# Designing an antibody against an ANR family transcriptional regulator

The surface this antibody covers on its target, an ANR family transcriptional regulator, is mostly helical and rich in charge. One stretch presents lysine and arginine, another presents acidic residues, and a few hydrophobic side chains lie among them.

Target sequence: MSFKYRDSPLYFRAAREAAHIEREGDYLRASKIWNKAARHSRNTQNIEWAENRSDFCLKQLERDKNNENTRRRDRKASRQ

Starting antibody Fv: VH: QITLKESGPTLVKPTQTLTLTCTVSGFSLTDYSVHWIRQPPGKALEWLGVISIFGRTRYNAAFMSRLTITKDNSKNQVVLTMNNMDPVDTATYYCARTQAGKFYFDYWGQGTLVTVSS VL: DIQMTQSPSSLSASVGDRVTITCKASQDIDDALAWYQQKPGKAPKLLIYDASNRATGVPDRFSGSGYGTDFTFTISSLQPEDIATYFCQQKEIRPYTFGQGTKLEIK

Structure prediction before any mutation:
Amino acid sequence: MSFKYRDSPLYFRAAREAAHIEREGDYLRASKIWNKAARHSRNTQNIEWAENRSDFCLKQLERDKNNENTRRRDRKASRQ
Amino acid sequence: QITLKESGPTLVKPTQTLTLTCTVSGFSLTDYSVHWIRQPPGKALEWLGVISIFGRTRYNAAFMSRLTITKDNSKNQVVLTMNNMDPVDTATYYCARTQAGKFYFDYWGQGTLVTVSS
Amino acid sequence: DIQMTQSPSSLSASVGDRVTITCKASQDIDDALAWYQQKPGKAPKLLIYDASNRATGVPDRFSGSGYGTDFTFTISSLQPEDIATYFCQQKEIRPYTFGQGTKLEIK
């Protein structure tokens, strides 16, 4: 009971929203909302969790960019 | 009194590794994250990276292949290492703190100018 | 990355004038914006956070407003000690990015 009262309702609302947007694969938007959740938090474990999720989202976005670069190289190579 | 102070070489040659130390006082590295930011002469500030209160690092992708941030909580020191320096890396280097979860830099070091030239 | 563009790049004003500086983000950043003052040879000093909140000890003449992509920083009555470069910073997403700065001089 005590640890539930040690973080803001705004943290939990933003974290739930970020998790939903992340599951939809909107990683740029999810990363932003995870950072918003961290800003509302007063619990260092919740802050670290939210920042880790934001980083995960950014890595997924970078992976998507890298896959696009691979497709470009493959198209270039097929032209000979 | 809250202070951060950057120390290290002011002149490095191209290809060399830069090592800067940020020594902090008046707060604990277990309560505040420390960031490295640089300002090339006449240009905008550039965020380089952060080490969190738990020691987790996050880097600007433009620099992450060359950049390492470490800390020693007991020595109140945060260390920036940047490999393969180039004349374009000439800048004033700052360390700055944020409260965990906040991303505004409320206290900064005075900065140290690092010149990269032959 | 989110690009921050400030306007104007420099300006000259008289003591007592109202000064306005704008900052535009290349993407929606809600209110995740800070304003800093940097005097020559000194480290930046935080003035405004979350677009509109004054940091502790910052005089009432400094204010900020905006939401989304367009932000405004205002000095209601310019004082001699306000000679500095002012710049914005977004905190919405890493990498955190800064405006190029506005150099403010007294006529």

HC and LC mark the antibody's heavy and light chains, and residues without either label belong to the target. Numbering runs sequentially along each chain. Every structure and binding outcome here comes from computation, with nothing measured.

## Round 1: HC F54L/LC R94F

HC Phe54 in CDR-H2 rests against Thr44 and Glu48, while LC Arg94 in CDR-L3 forms a salt bridge with Asp55. What happens with leucine and phenylalanine in their places?

Result: The pair is predicted to diminish binding, and the starting design remains the current lead. No reliable pose emerges. Losing the salt bridge is a plausible cause, though either mutation could be responsible.

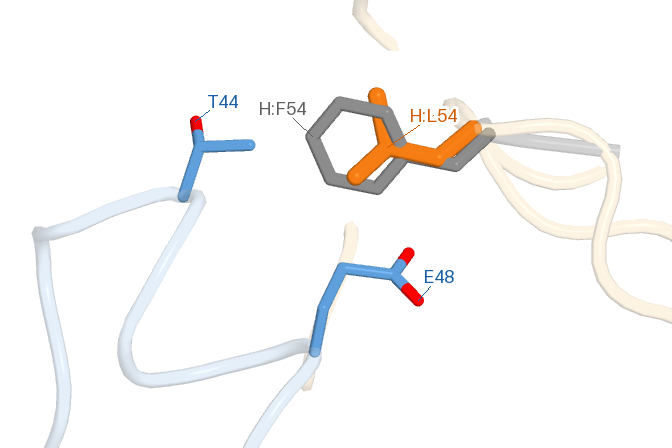
HC F54L beside Thr44 and Glu48, with the old side chain gray, the new one orange and target residues blue. Each close-up shows one of several predicted models, with close polar atoms joined by dashes; only those that persist from model to model count as bonds in the text.

## Round 2: HC G101P

HC Gly101 in CDR-H3 hydrogen bonds to Glu51 through its backbone. How does proline fare here?

Result: Predicted affinity is lower, and the antibody's placement becomes uncertain. Proline lacks an amide hydrogen and restricts the backbone, so it may disrupt both the bond and the loop's shape.

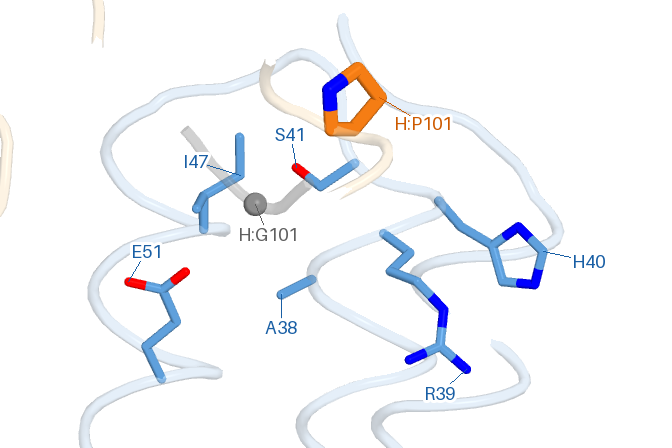
HC G101P overlaid on the earlier pose, near Ala38, Ile47 and Glu51.

## Round 3: HC F54Q/LC E92L

HC Phe54 contacts Thr44 and Glu48. LC Glu92 in CDR-L3 lies against Lys32, pairs with Arg39 and makes a backbone hydrogen bond to Asn35. What if the first becomes polar and the second hydrophobic?

Result: Predicted binding is about the same, and neither mutation is kept. HC Gln54 only grazes Glu48, while LC Leu92 retains the Lys32 and Asn35 contacts. Arg39 now pairs with LC Asp31 and LC Asp50, which may compensate for the lost bridge.

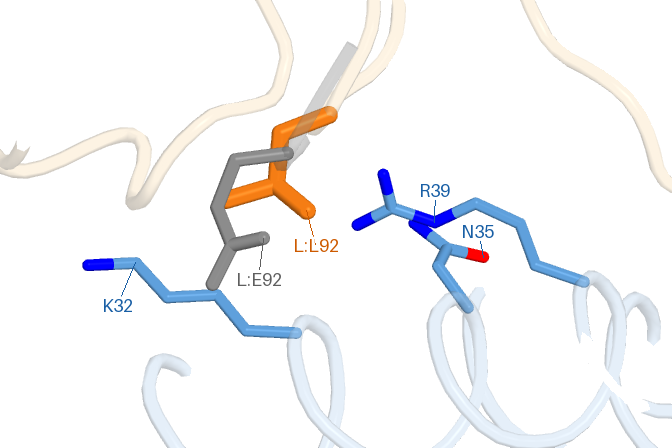
LC E92L with Lys32, Asn35 and Arg39.

## Round 4: HC F54S/G101Q

Serine replaces the ring lying on Thr44 and Glu48, and glutamine replaces the glycine bonded to Glu51. Does this surface prefer the polar pair?

Result: The variant is disfavored by the calculation and has no dependable pose. Lost packing, crowding around CDR-H3, or both could explain it.

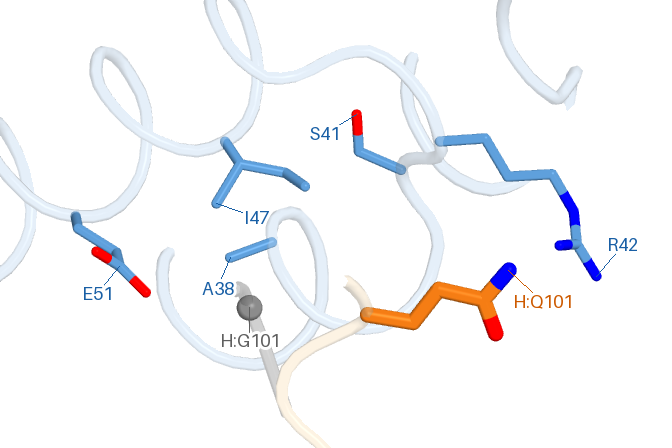
HC G101Q overlaid on the earlier pose, near Arg42, Ile47 and Glu51.

## Round 5: HC A100K

HC Ala100 in CDR-H3 sits against Ile47. With acidic residues on the same target helix, what does lysine do?

Result: This is a poorer predicted binder, and its contacts cannot be assigned. A long, charged side chain probably fits badly where a methyl group meets a hydrophobic partner.

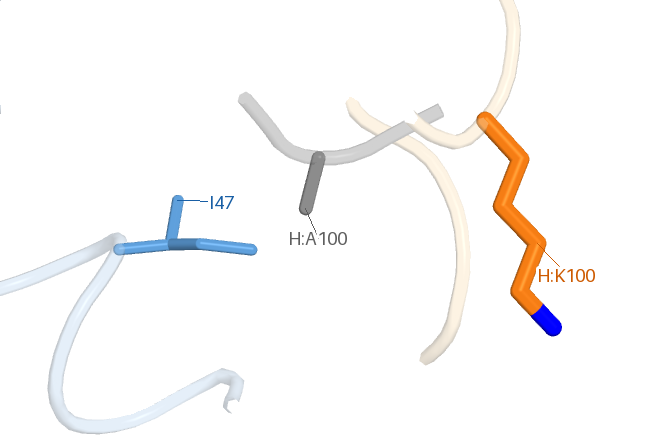
HC A100K overlaid on the earlier pose, beside Ile47.

## Round 6: HC G101W/LC D28Y

HC Gly101 bonds to Glu51, and LC Asp28 in CDR-L1 to Lys32, both through backbone hydrogen bonds. What comes of giving them aromatic side chains?

Result: Predicted affinity is lower, with no clear binding arrangement. Tryptophan may be too bulky for the glycine's place, although the tyrosine's effect cannot be separated.

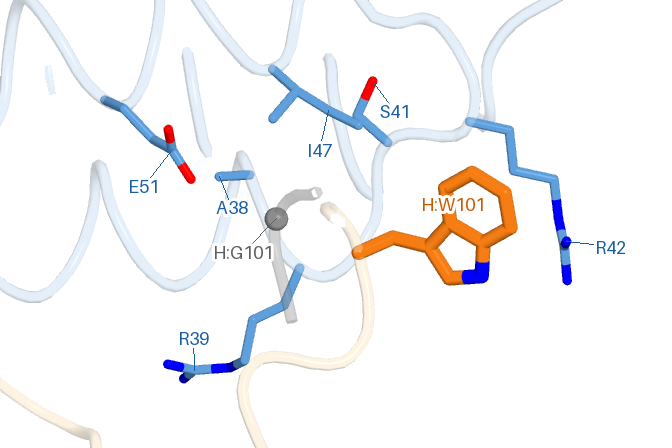
HC G101W overlaid on the earlier pose, near Ala38, Arg39 and Glu51.

## Round 7: HC I53Q/G101V

HC Ile53 in CDR-H2 leans on Thr44, and HC Gly101 bonds to Glu51. How do glutamine and a compact valine compare?

Result: They are predicted to diminish binding and leave the pose unresolved. Branched valine may strain the loop, and glutamine may sacrifice hydrophobic packing.

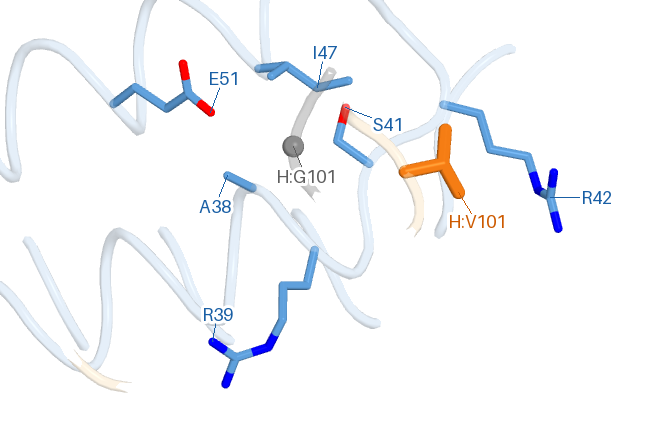
HC G101V overlaid on the earlier pose, near Ala38, Ile47 and Glu51.

## Round 8: LC Q27D

LC Gln27 in CDR-L1 hydrogen bonds to Lys32. Does offering that lysine a negative charge make a difference?

Result: Predicted affinity is essentially unchanged, and the mutation is not retained. LC Asp27 hardly reaches Lys32, suggesting that its shorter length offsets any benefit of charge.

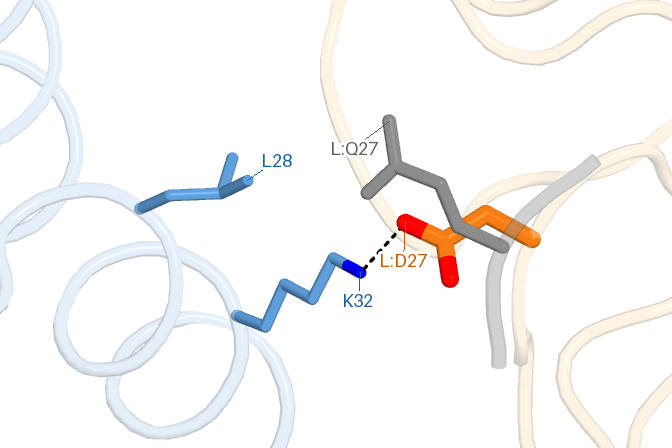
LC Q27D with Leu28 and Lys32.

## Round 9: HC R56Y/LC I93Y

HC Arg56 in CDR-H2 lies against Asn52, hydrogen bonds to it and pairs with Asp55. LC Ile93 in CDR-L3 contacts Lys32 and Leu58. How does tyrosine serve at both sites?

Result: The calculation disfavors the pair and gives no trustworthy pose. Removing a charge partner for Asp55, or placing a broad ring near Leu58, could be the cause.

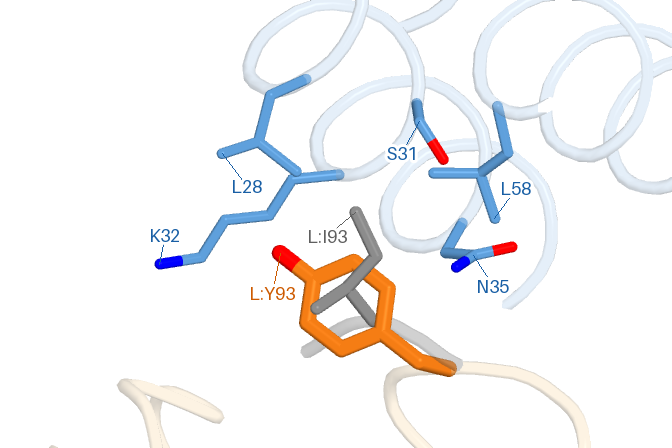
LC I93Y with Leu28, Lys32 and Leu58.

## Round 10: HC F54A/LC I93T

HC Phe54 covers Thr44 and Glu48, while LC Ile93 meets Lys32 and Leu58. What happens when both shrink?

Result: The variant is a poorer predicted binder, so the starting design is still the current lead. Its placement is uncertain, perhaps because both chains give up hydrophobic surface at once.

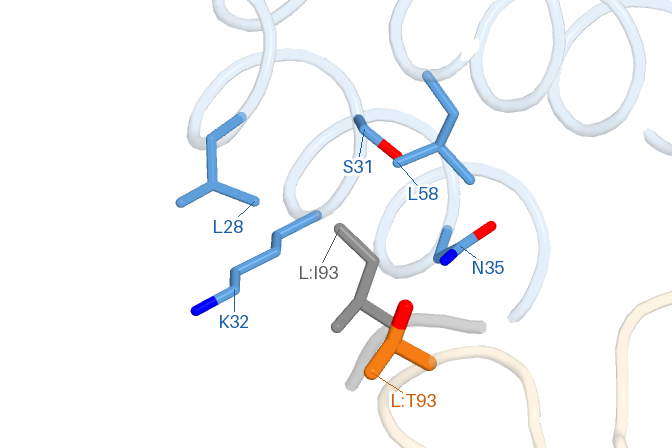
LC I93T with Leu28, Lys32 and Leu58.

## Round 11: LC D50Y

LC Asp50 in CDR-L2 has no consistent contact with the target. Does tyrosine here matter?

Result: The mutation is predicted to boost binding, and this variant becomes the current lead. LC Tyr50 lies against Arg39, and new salt bridges join LC Asp30 to Lys32 and LC Asp31 to Arg39. The bridges from HC Arg56 to Asp55 and HC Arg58 to Glu51 disappear. Aromatic rings pack well against arginine, and the light chain's gains apparently outweigh those losses.

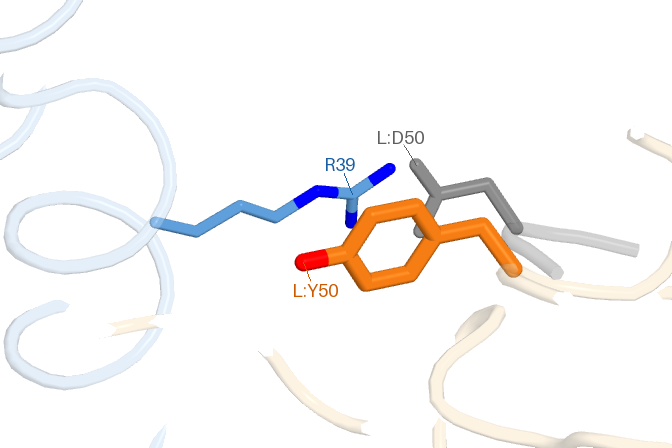
LC D50Y beside Arg39.

## Round 12: HC G101R/LC D28S

These positions make backbone hydrogen bonds to Glu51 and Lys32, respectively. What follows when arginine arrives near the glutamate and serine near the lysine?

Result: Predicted affinity is far lower than the current lead's, with no credible pose. Arginine's bulk may outweigh any attraction to Glu51, while serine removes a negative charge near Lys32.

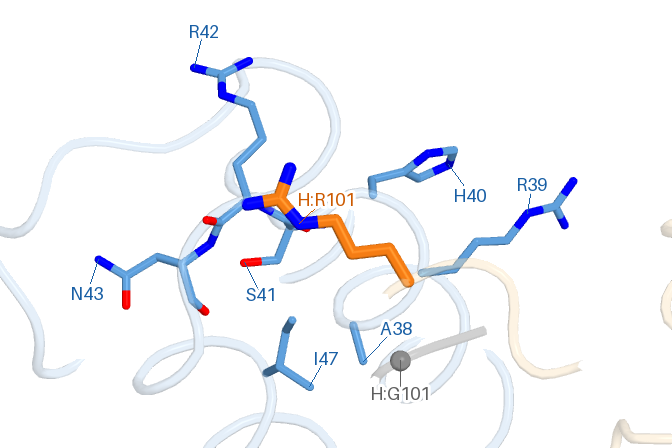
HC G101R overlaid on the earlier pose, near Arg39, Arg42 and Ile47.

## Round 13: HC R58N/F103L

In the current lead, HC Arg58 in CDR-H2 hydrogen bonds to Asn52 and rests against Asp55 in a salt bridge. HC Phe103 in CDR-H3 contacts Asn35 and Arg39. What do smaller side chains bring?

Result: This is a better predicted binder, and both mutations carry forward. HC Asn58 hydrogen bonds to Asp55, while HC Leu103 makes no lasting contact. Elsewhere, HC Ser52 bonds to Glu48, HC Arg56 regains its Asp55 bridge, and LC Ile93 reaches Leu28. Less bulk may let neighboring residues settle closer, though neither mutation can be credited alone.

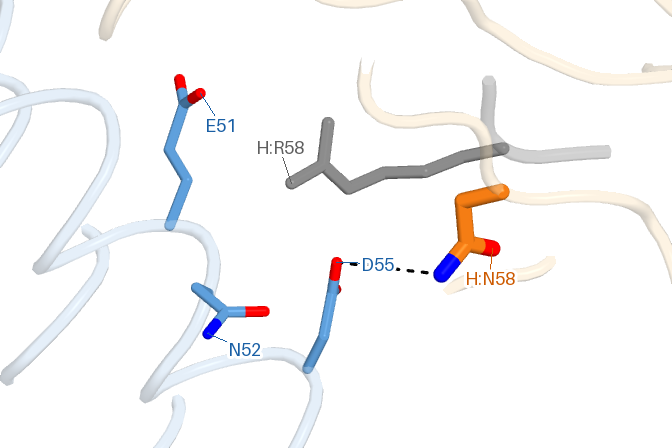
HC R58N with Glu51, Asn52 and Asp55.

## Round 14: HC F54K/LC R94K

HC Phe54 now touches Thr44, Gln45 and Glu48. LC Arg94 lies against Asp55 and Leu58, engaging the aspartate's charge and backbone. How does lysine fare at both positions?

Result: The pair is favored by the calculation and joins the current lead. HC Lys54 rests against Glu48, and LC Lys94 preserves the Asp55 salt bridge. Extra positive charge may suit this acidic stretch, but the sparser contacts do not themselves explain the gain.

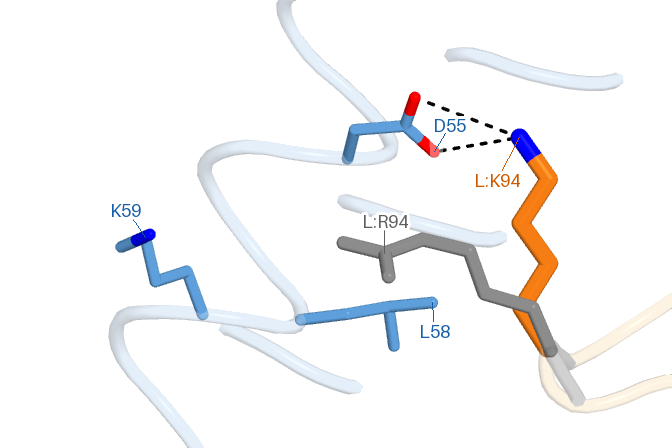
LC R94K with Asp55, Leu58 and Lys59.

## Round 15: HC G101L/LC Y50F

HC Gly101 bonds to Glu51, and LC Tyr50 lies on Arg39. What if the glycine becomes leucine while the tyrosine sheds its hydroxyl?

Result: The pair is predicted to diminish binding sharply, leaving no reliable pose. Earlier rounds cast suspicion on leucine, although the hydroxyl may also matter.

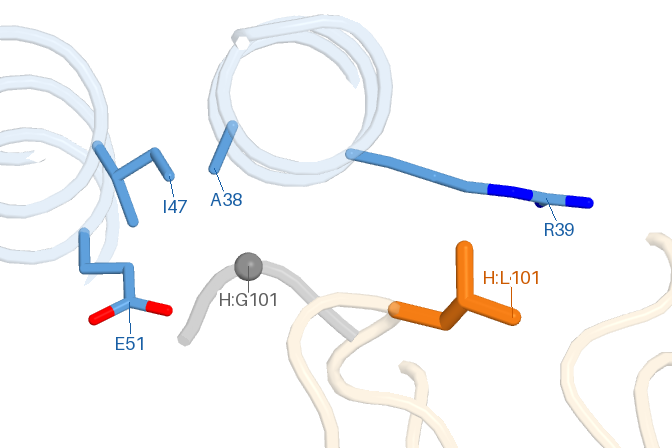
HC G101L overlaid on the earlier pose, near Ala38, Ile47 and Glu51.

## Round 16: HC I53W/G101Y

HC Ile53 touches Thr44, and HC Gly101 holds its backbone bond to Glu51. How does the interface respond to large rings at both sites?

Result: This is a far poorer predicted binder, with unresolved contacts. Crowding at the glycine's position is plausible, and tryptophan may add to it.

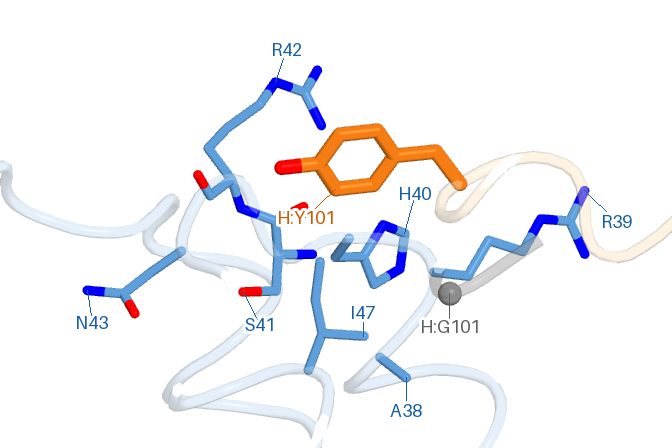
HC G101Y overlaid on the earlier pose, near Ala38, Arg42 and Ile47.

## Round 17: HC S52M

HC Ser52 in CDR-H2 hydrogen bonds to Glu48. What does a longer, nonpolar methionine do?

Result: Predicted affinity is lower, so serine stays. HC Met52 loses that bond and merely brushes Glu51. HC Arg56 gains a hydrogen bond to Asn52, apparently too little to compensate.

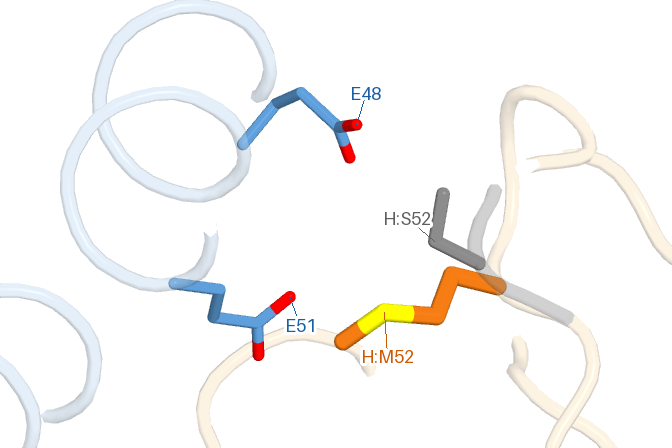
HC S52M with Glu48 and Glu51.

## What does this target want from a binder?

The best design overall comes from round 14 and carries HC F54K/R58N/F103L and LC D50Y/R94K. It is a far better predicted binder than the starting design, with a confidently modelled interface.

Final sequence: VH: QITLKESGPTLVKPTQTLTLTCTVSGFSLTDYSVHWIRQPPGKALEWLGVISIKGRTNYNAAFMSRLTITKDNSKNQVVLTMNNMDPVDTATYYCARTQAGKLYFDYWGQGTLVTVSS VL: DIQMTQSPSSLSASVGDRVTITCKASQDIDDALAWYQQKPGKAPKLLIYYASNRATGVPDRFSGSGYGTDFTFTISSLQPEDIATYFCQQKEIKPYTFGQGTKLEIK

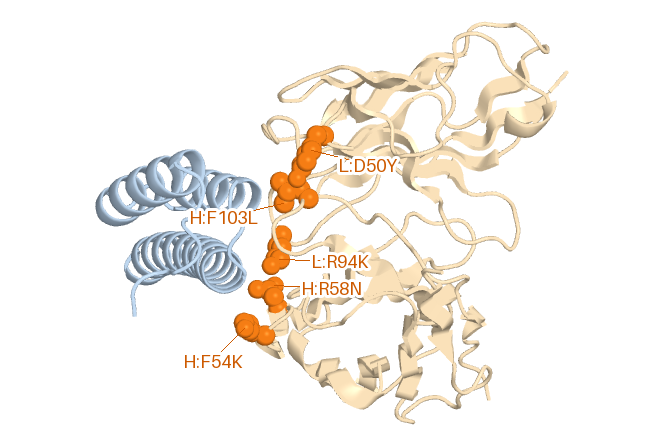
The final complex, with the target pale blue, the antibody pale orange and side chains that differ from the start as orange spheres.

On the target's basic stretch, the predictions favor acidic and aromatic partners. LC Asp28 and LC Asp30 pair with Lys32, while LC Asp31 and LC Tyr50 engage Arg39. That tyrosine is the only gain traced to a single mutation. LC Glu92 adds a backbone bond to Asn35, and hydrophobic LC Ile93 covers Leu28 and Leu58.

On the acidic stretch, they favor positive charges and small hydrogen bonding groups. HC Ser52, HC Lys54 and HC Arg56 meet Glu48, while HC Arg56, HC Asn58 and LC Lys94 meet Asp55. Rings are dispensable at HC positions 54 and 103. The charge match remains imperfect, since HC Lys102 sits near Arg42.

In CDR-H3, the predictions favor staying small, with HC Ala100 against Ile47 and HC Gly101 bonded to Glu51. Every variant replacing that glycine is disfavored, although only proline is tested alone. The calculations argue against adding bulk or rigidity there, against methionine in place of HC Ser52 and, more tentatively, against replacing LC Ile93 or removing the positive charge at HC position 56 or LC position 94.